A tryptophan sits in a loop at one end of this site, beside an exposed strand dotted with glutamates and a helix bearing leucine and isoleucine. The target is the SON protein from Evtepia, possibly just one domain of it.

Target sequence: MTTLATIRQAMTAFLAEAGIEALSAWPKEVWKGRKTPVAVVQVKEVEAGASGFQNYLGQTYDPAARQWTERYGRRITVKFGVTLYSPEAAGESGCQALLEQVAQALMERGPAGFAVEKWSAGETAFDQASGMFWGKLQAVCRGMLVAGMEESGELEGFTVRGEVTL

Starting minibinder, 76 residues: RRLYRVRLLFDEQNRLTQINAFYSEDGSDYLEKEYPGADRDEPRIRGFDNGRPISFEEFVRLLGEERFEAIMRFLN

Folding the sequences together gives this model.
Amino acid sequence: MTTLATIRQAMTAFLAEAGIEALSAWPKEVWKGRKTPVAVVQVKEVEAGASGFQNYLGQTYDPAARQWTERYGRRITVKFGVTLYSPEAAGESGCQALLEQVAQALMERGPAGFAVEKWSAGETAFDQASGMFWGKLQAVCRGMLVAGMEESGELEGFTVRGEVTL
Amino acid sequence: RRLYRVRLLFDEQNRLTQINAFYSEDGSDYLEKEYPGADRDEPRIRGFDNGRPISFEEFVRLLGEERFEAIMRFLN
């Protein structure tokens, strides 16, 4: 099942495959003067349009279970934010090289389950709070939000309320 | 029949800050008119009917129970 956590994990795994340590959330305490690069992945936006509101994707035969499984899902667009931090010792050019490395990886392929539609990278700067150079990259990726209605047909813990509080 | 787009926005702590829902009256691509979030520290649900804000109840009714439940499963 596709969730917000699995979407973040697809990008962090992608960055790890490209040789860049990645976090799926900002740490509570700001790190200082790290000697290795690190990226922070954020999902800024998730969008589904009317063409992506189809609930039914068809049936898939499961030979092991000898039964048909109904598939449900939605086409989604995800805007990822990737904040790259590079050690001070590597200079601003080291940070720029890190941004280029990520951009090149995105041009070759995207996170598992996503196709990269577009990306952009900002300029690098020195971040006084962390003592590192940093740069931001955004990637707009197209994927599928999948939910299965196998066997039970209902999800545990879902509640409709008059207001969403998270 | 109306066309809906749903947009979920998150902060840097992965907290949901805004839900926008949009539709058009004629089923074509809709004209999006977004209203910026007024409160960045707490999530808000906002529905829009041709750029006009609608109540939470109207939002759920227009989106449909199945789609609303799917969004809530995604968030939880």

Computation supplies every structure and binding verdict here, and none comes from an experiment.

The binder's first strand initially pairs with the target's strand from Lys44 to Ala50. Binder Phe10 and Phe74 cover hydrophobic patches, while binder Glu12 rests against the tryptophan, target Trp26. Every substitution is in the binder, and each round is compared with the current lead, the best design so far.

Round 1: what happens with p.Phe10Arg and p.Phe74Tyr together?

Prediction: The pair severely underperforms in silico and is dropped. Phe10 lay against target Leu4, Val43 and Val46, and Phe74 against Thr3, Ile7, Val46 and Leu145. No reliable pose remains. Adding a charge and a hydroxyl to these greasy surfaces may be costly, though their effects cannot be separated.

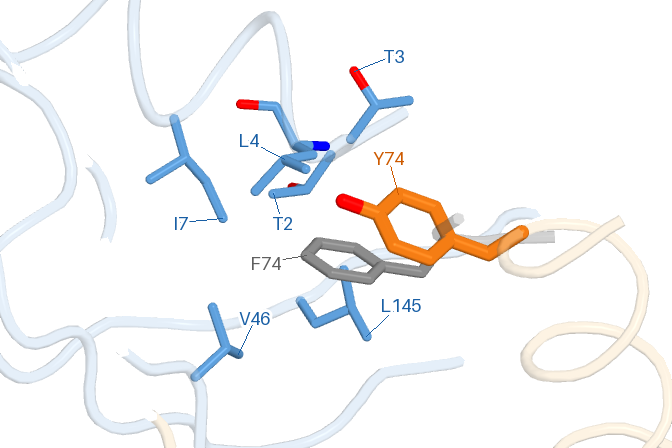
The p.Phe74Tyr variant is overlaid on the earlier pose near target Thr3, Ile7, Val46 and Leu145, with the old side chain gray, the new one orange and target residues blue. These views use one predicted model apiece and draw its polar contacts as dashes; the description keeps to bonds found in a majority of the models.

Round 2: how does p.Phe74Met fare?

Prediction: It roughly ties in silico, so Phe74 stays. The flexible methionine only grazes target Thr3 and Phe158, the binder shifts, and its Glu12 leaves Trp26. The thinner packing does not explain the tie.

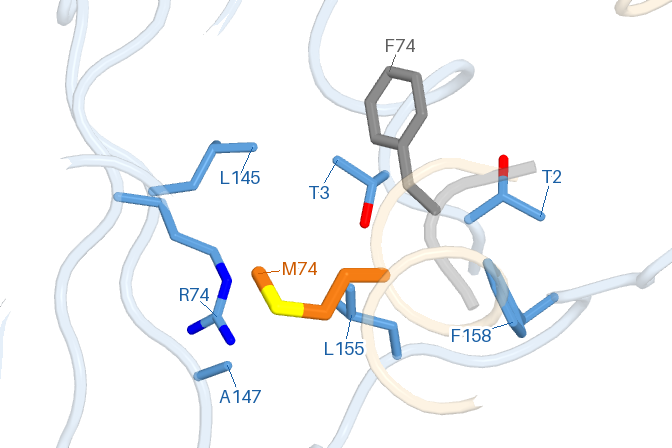
Here p.Phe74Met appears with target Thr3, Leu145 and Phe158.

Round 3: what does p.Ile45Ser do?

Prediction: This variant outperforms in silico and becomes the current lead. Neither side chain in this binder loop holds a contact with the target. The pose moves, and binder Asn14 loses its hydrogen bond to the target's Ser24 backbone, leaving the gain unexplained.

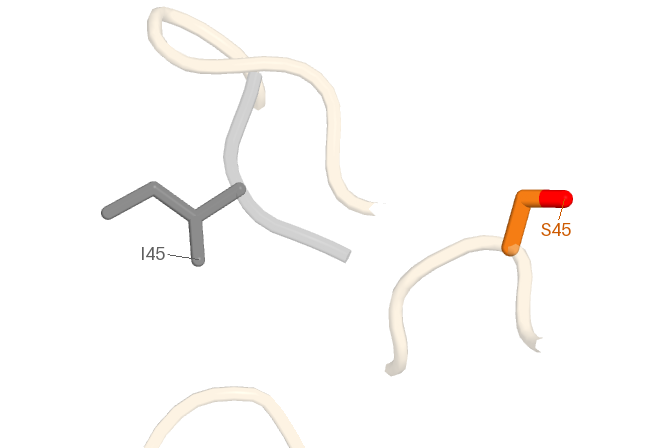
For p.Ile45Ser, the old binder is overlaid on the new pose, with no target residue nearby.

Round 4: what about p.Phe56Glu, in the binder's first helix?

Prediction: It underperforms in silico and is discarded. Neither residue engages the target, yet the binder moves and its Phe74 loses target Thr3 and Leu4. Phe56 may support the binder's own fold in a way that charged glutamate cannot.

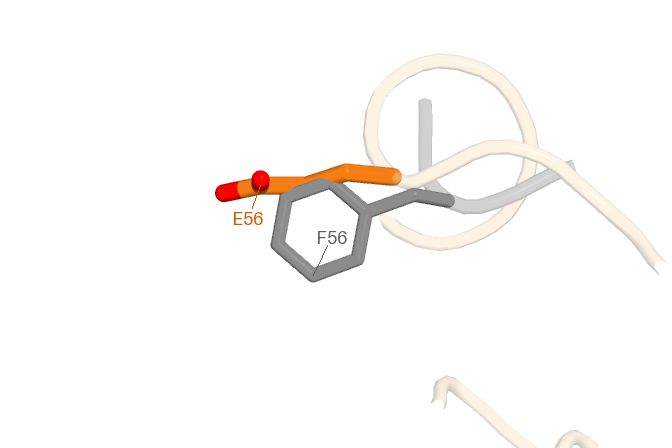
For p.Phe56Glu, the old binder is overlaid on the new pose, with no target residue in range.

Round 5: how does p.Arg7Tyr compare?

Prediction: It underperforms by a wide margin in silico, so Arg7 stays. From the binder's first strand, the arginine formed salt bridges with target Glu45 and Glu47. With tyrosine there is no dependable pose, probably because a neutral ring cannot replace that charge pairing.

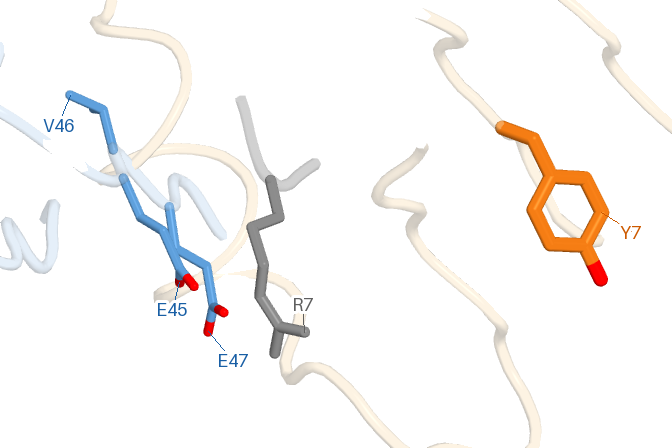
The p.Arg7Tyr variant is overlaid on the earlier pose beside target Glu45, Val46 and Glu47.

Round 6: what follows from p.Phe10Tyr?

Prediction: The variant underperforms in silico and is set aside. Tyrosine keeps the backbone hydrogen bond to target Lys44 and the packing on Leu4, but loses Val43 and Val46. Binder Phe74 also slips off target Leu4 and Ile7. The added hydroxyl seems poorly suited to this nonpolar patch.

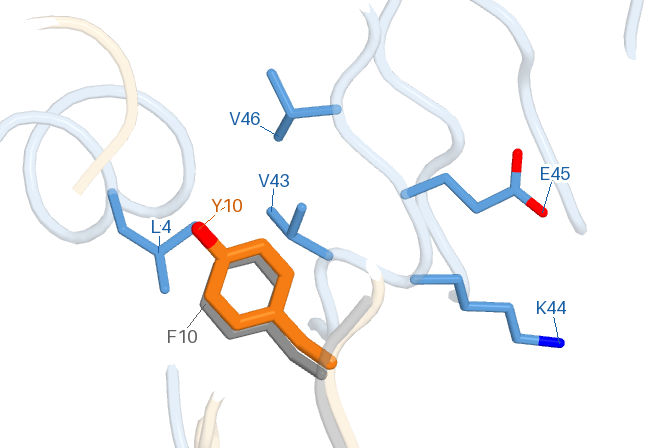
Target Leu4, Val43, Lys44 and Val46 accompany p.Phe10Tyr.

Round 7: what is the effect of p.Val6Arg?

Prediction: It underperforms badly in silico, and Val6 remains. The valine's backbone was hydrogen-bonded to target Ala48, whereas the variant has no convincing pose. A long, charged side chain may disrupt pairing where a compact, strand-favoring one fits.

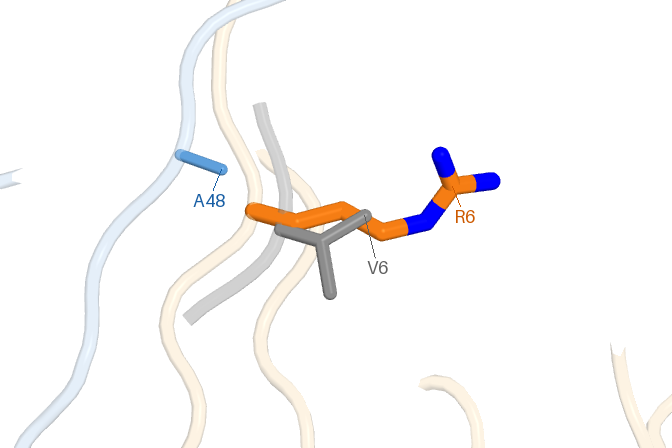
This view shows p.Val6Arg with target Ala48.

Round 8: does p.Tyr4Phe matter?

Prediction: Performance in silico is about level, so Tyr4 is kept. Both residues bond to target Ala50 through the backbone, which suggests the hydroxyl contributes little. The pose shifts, restoring the bond from binder Asn14 to target Ser24.

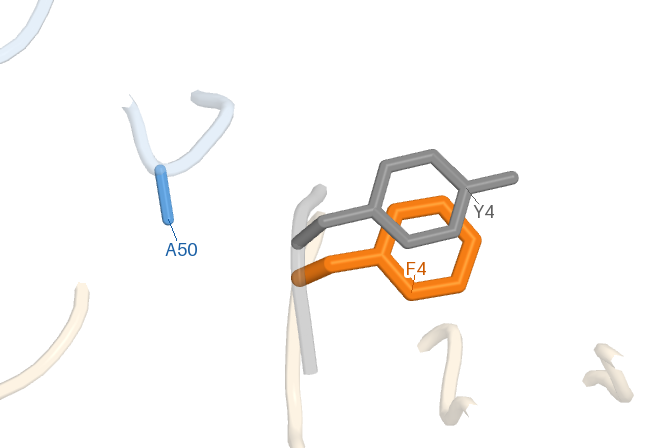
This view shows p.Tyr4Phe with target Ala50.

Round 9: what comes of p.Arg67Asp, in the binder's second helix?

Prediction: Little changes in silico, and the current lead stands. Binder Arg67 sat near target Arg74, a like charge. Aspartate removes that potential repulsion but finds no steady partner, and the binder docks differently.

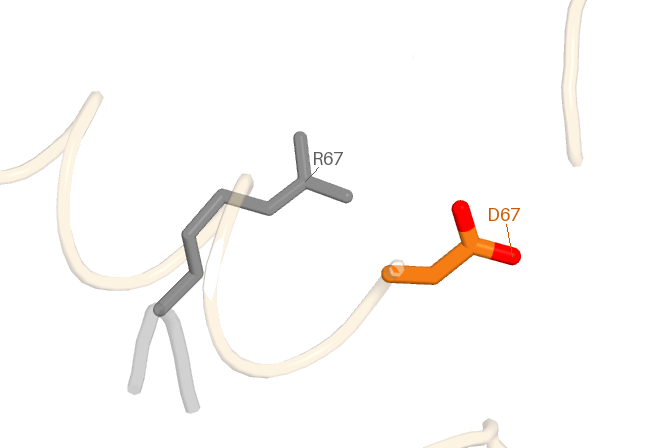
For p.Arg67Asp, the old binder is overlaid on the new pose, with no target residue close by.

Round 10: how do p.Ala38Gly and p.Arg67Tyr perform together?

Prediction: They strongly outperform in silico, and both enter the current lead. Binder loop position 38 has no lasting target contact before or after. Tyr67 removes the positive charge near target Arg74 and brushes Ala48, while binder Asn14 regains target Ser24 in a shifted pose. Charge relief alone did not help in round 9, and neither substitution can be credited separately.

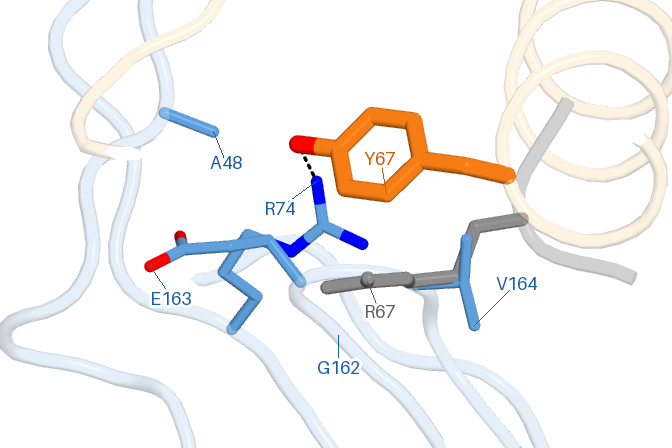
Here p.Arg67Tyr appears with target Ala48, Arg74 and Glu163.

Round 11: what does p.Phe56Glu do in this background?

Prediction: It underperforms heavily in silico and is rejected. Position 56 again makes no steady target contact, but binder Phe74 loses its packing on target Thr3 and Leu4 and its backbone bond to Leu4. The repeat supports an indirect, structural role for Phe56.

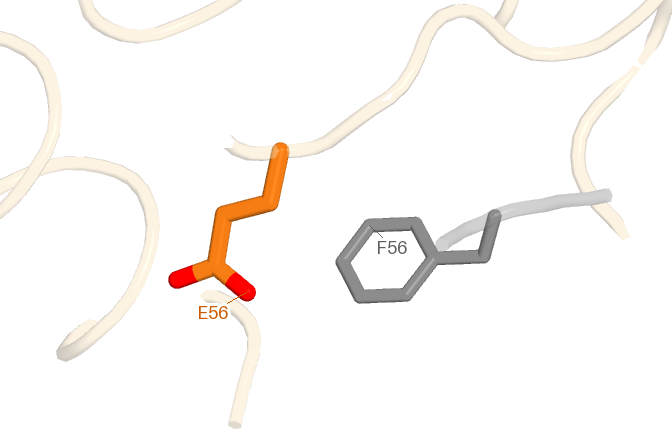
The old binder is overlaid on the new pose for p.Phe56Glu, with no target residue near enough to draw.

Round 12: what happens with p.Leu8Pro and p.Leu9Ile?

Prediction: Together they underperform drastically in silico, and neither is kept. Binder Leu8 shared a backbone hydrogen bond with target Val46, and Leu9 leaned on Glu45. No trustworthy pose emerges. Proline lacks the amide hydrogen used in strand pairing, making it the likelier cause, though it is not tested alone.

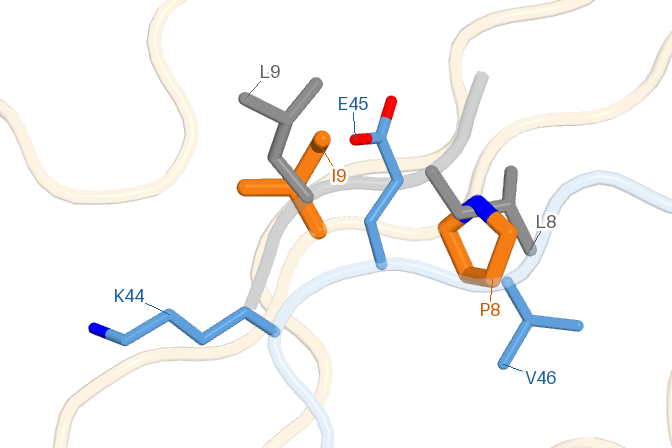
Both p.Leu8Pro and p.Leu9Ile are shown with target Lys44, Glu45 and Val46.

Round 13: how about p.Tyr67Phe with p.Leu75Phe?

Prediction: The combination greatly underperforms in silico and is dropped. Phe67 trades a light touch on target Ala48 for packing on Arg74 and Leu145, while position 75 loses its slight contact with Leu4. Binder Phe74 gives up target Ile7 and its backbone bond to Leu4. Those losses may outweigh the new packing.

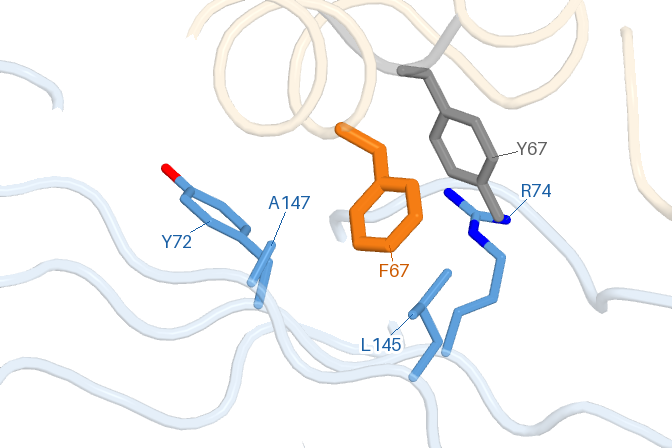
For p.Tyr67Phe, the old binder is overlaid on the new pose near target Tyr72, Arg74 and Leu145.

Round 14: what do p.Leu3Ser and p.Leu9Val bring?

Prediction: They underperform sharply in silico, so both leucines stay. Serine loses a faint contact with target Ala50, while valine still rests on Glu45. Such small contact changes do not explain so large a drop.

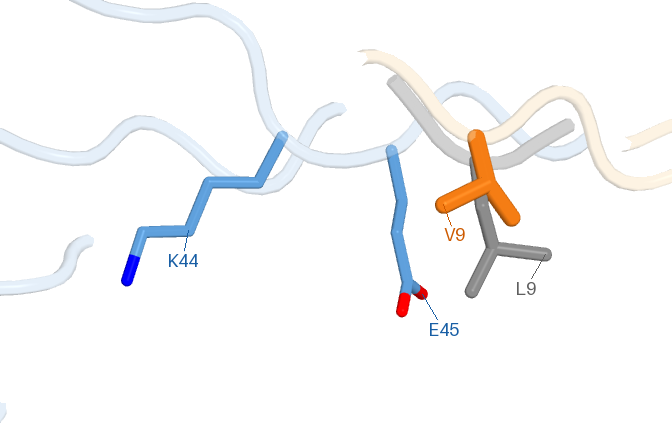
Target Lys44 and Glu45 accompany p.Leu9Val.

Round 15: how do p.Glu66Ala and p.Phe74Leu compare?

Prediction: This pair also far underperforms in silico and is discarded. Binder position 66 stays out of steady contact. Leu74 retains none of the ring's contacts with target Thr3, Leu4, Ile7 and Val46, and binder Asn14 loses target Ser24. Lost packing is plausible as a cause, but methionine was tolerated earlier and alanine could contribute.

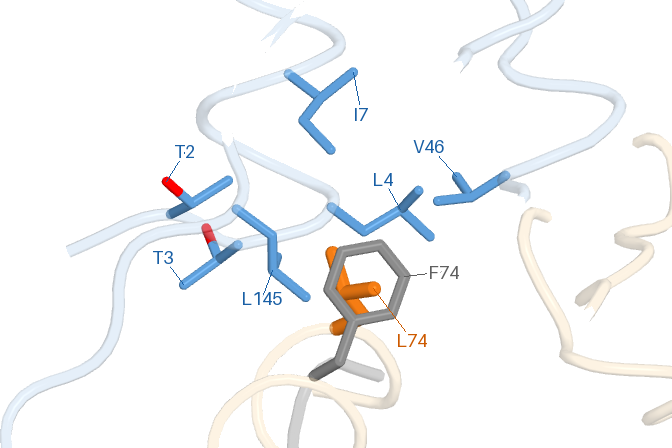
Here p.Phe74Leu appears with target Thr3, Leu4, Ile7 and Val46.

Round 16: what does p.Asn14Gln do?

Prediction: It underperforms markedly in silico and is not adopted. In the binder's loop, asparagine touched target Arg8 and bonded to the Ser24 backbone. The longer glutamine hydrogen-bonds to Arg8 and the Val43 backbone, packing against both and Gln42. The binder takes a different pose, and the richer contacts do not account for the decline.

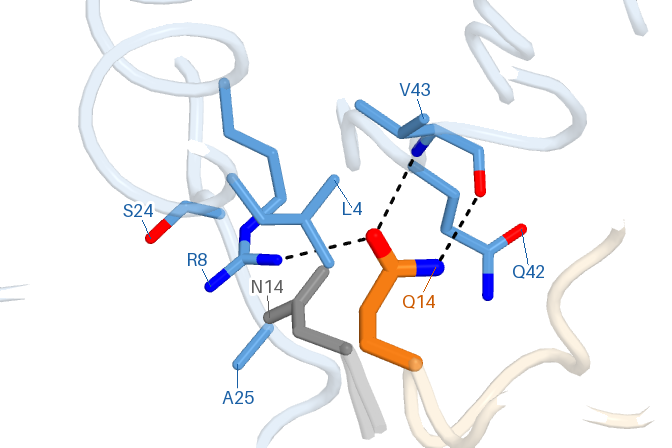
Target Arg8, Ser24, Gln42 and Val43 accompany p.Asn14Gln.

Round 17: what is the effect of p.Leu16Pro?

Prediction: In silico it underperforms severely, so Leu16 remains. Neither residue has a stable target contact. Proline may distort the binder's loop just beyond the paired strand.

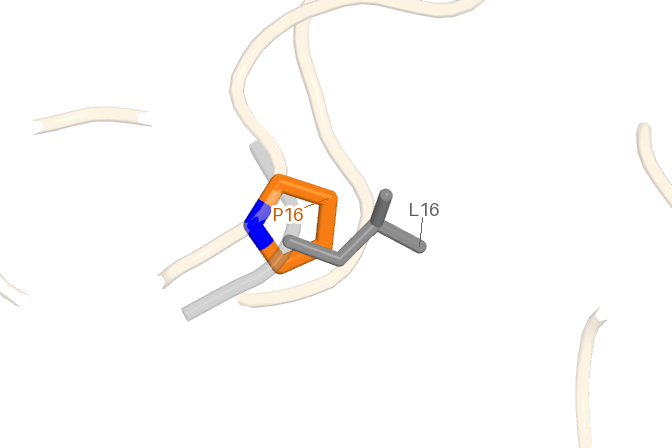
This view shows p.Leu16Pro, with no target residue in range.

Round 18: how does p.Asn14Gln fare alongside p.Arg40Leu?

Prediction: The pair outperforms in silico and becomes the current lead. Gln14 engages target Arg8, Gln42 and Val43 as in round 16, and binder Glu12 takes over from Asp11 in bonding to Gln42. Loop position 40 has no steady target contact either way. Leu40 is the only difference from round 16, so it appears to help indirectly in this background.

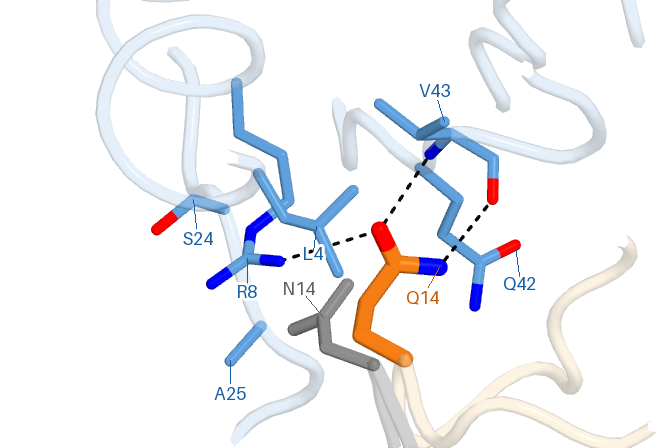
Here p.Asn14Gln appears with target Arg8, Ser24, Gln42 and Val43.

The best design overall carries p.Asn14Gln, p.Ala38Gly, p.Arg40Leu, p.Ile45Ser and p.Arg67Tyr. It far outperforms the start in silico, with a confidently modelled interface.

Final sequence: RRLYRVRLLFDEQQRLTQINAFYSEDGSDYLEKEYPGGDLDEPRSRGFDNGRPISFEEFVRLLGEEYFEAIMRFLN

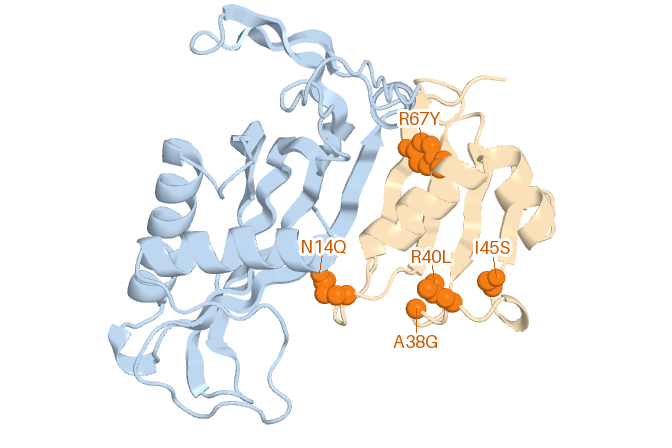
The whole final complex shows the target in pale blue and the binder in pale orange, with changed side chains as orange spheres.

For this target, the predictions favor a binder strand whose Val6, Leu8 and Phe10 pair with the backbone of target Ala48, Val46 and Lys44. Positive side chains at binder positions 5 and 7 complement target Glu47. Position 10 favors a nonpolar ring against target Leu4, Val43 and Val46. Binder Phe74 covers the adjoining patch around target Ile7 and Leu145, although methionine ties with it in the starting design. Glutamine at binder position 14 reaches target Arg8 and Val43, but is favored only in the company of Leu40.

Away from the interface, the predictions favor keeping binder Phe56, along with Ser45 and the Gly38 and Tyr67 pair. They argue against charge at binder position 6, a neutral ring at 7, polar groups at 10, glutamate at 56, and proline in or just beyond the pairing strand.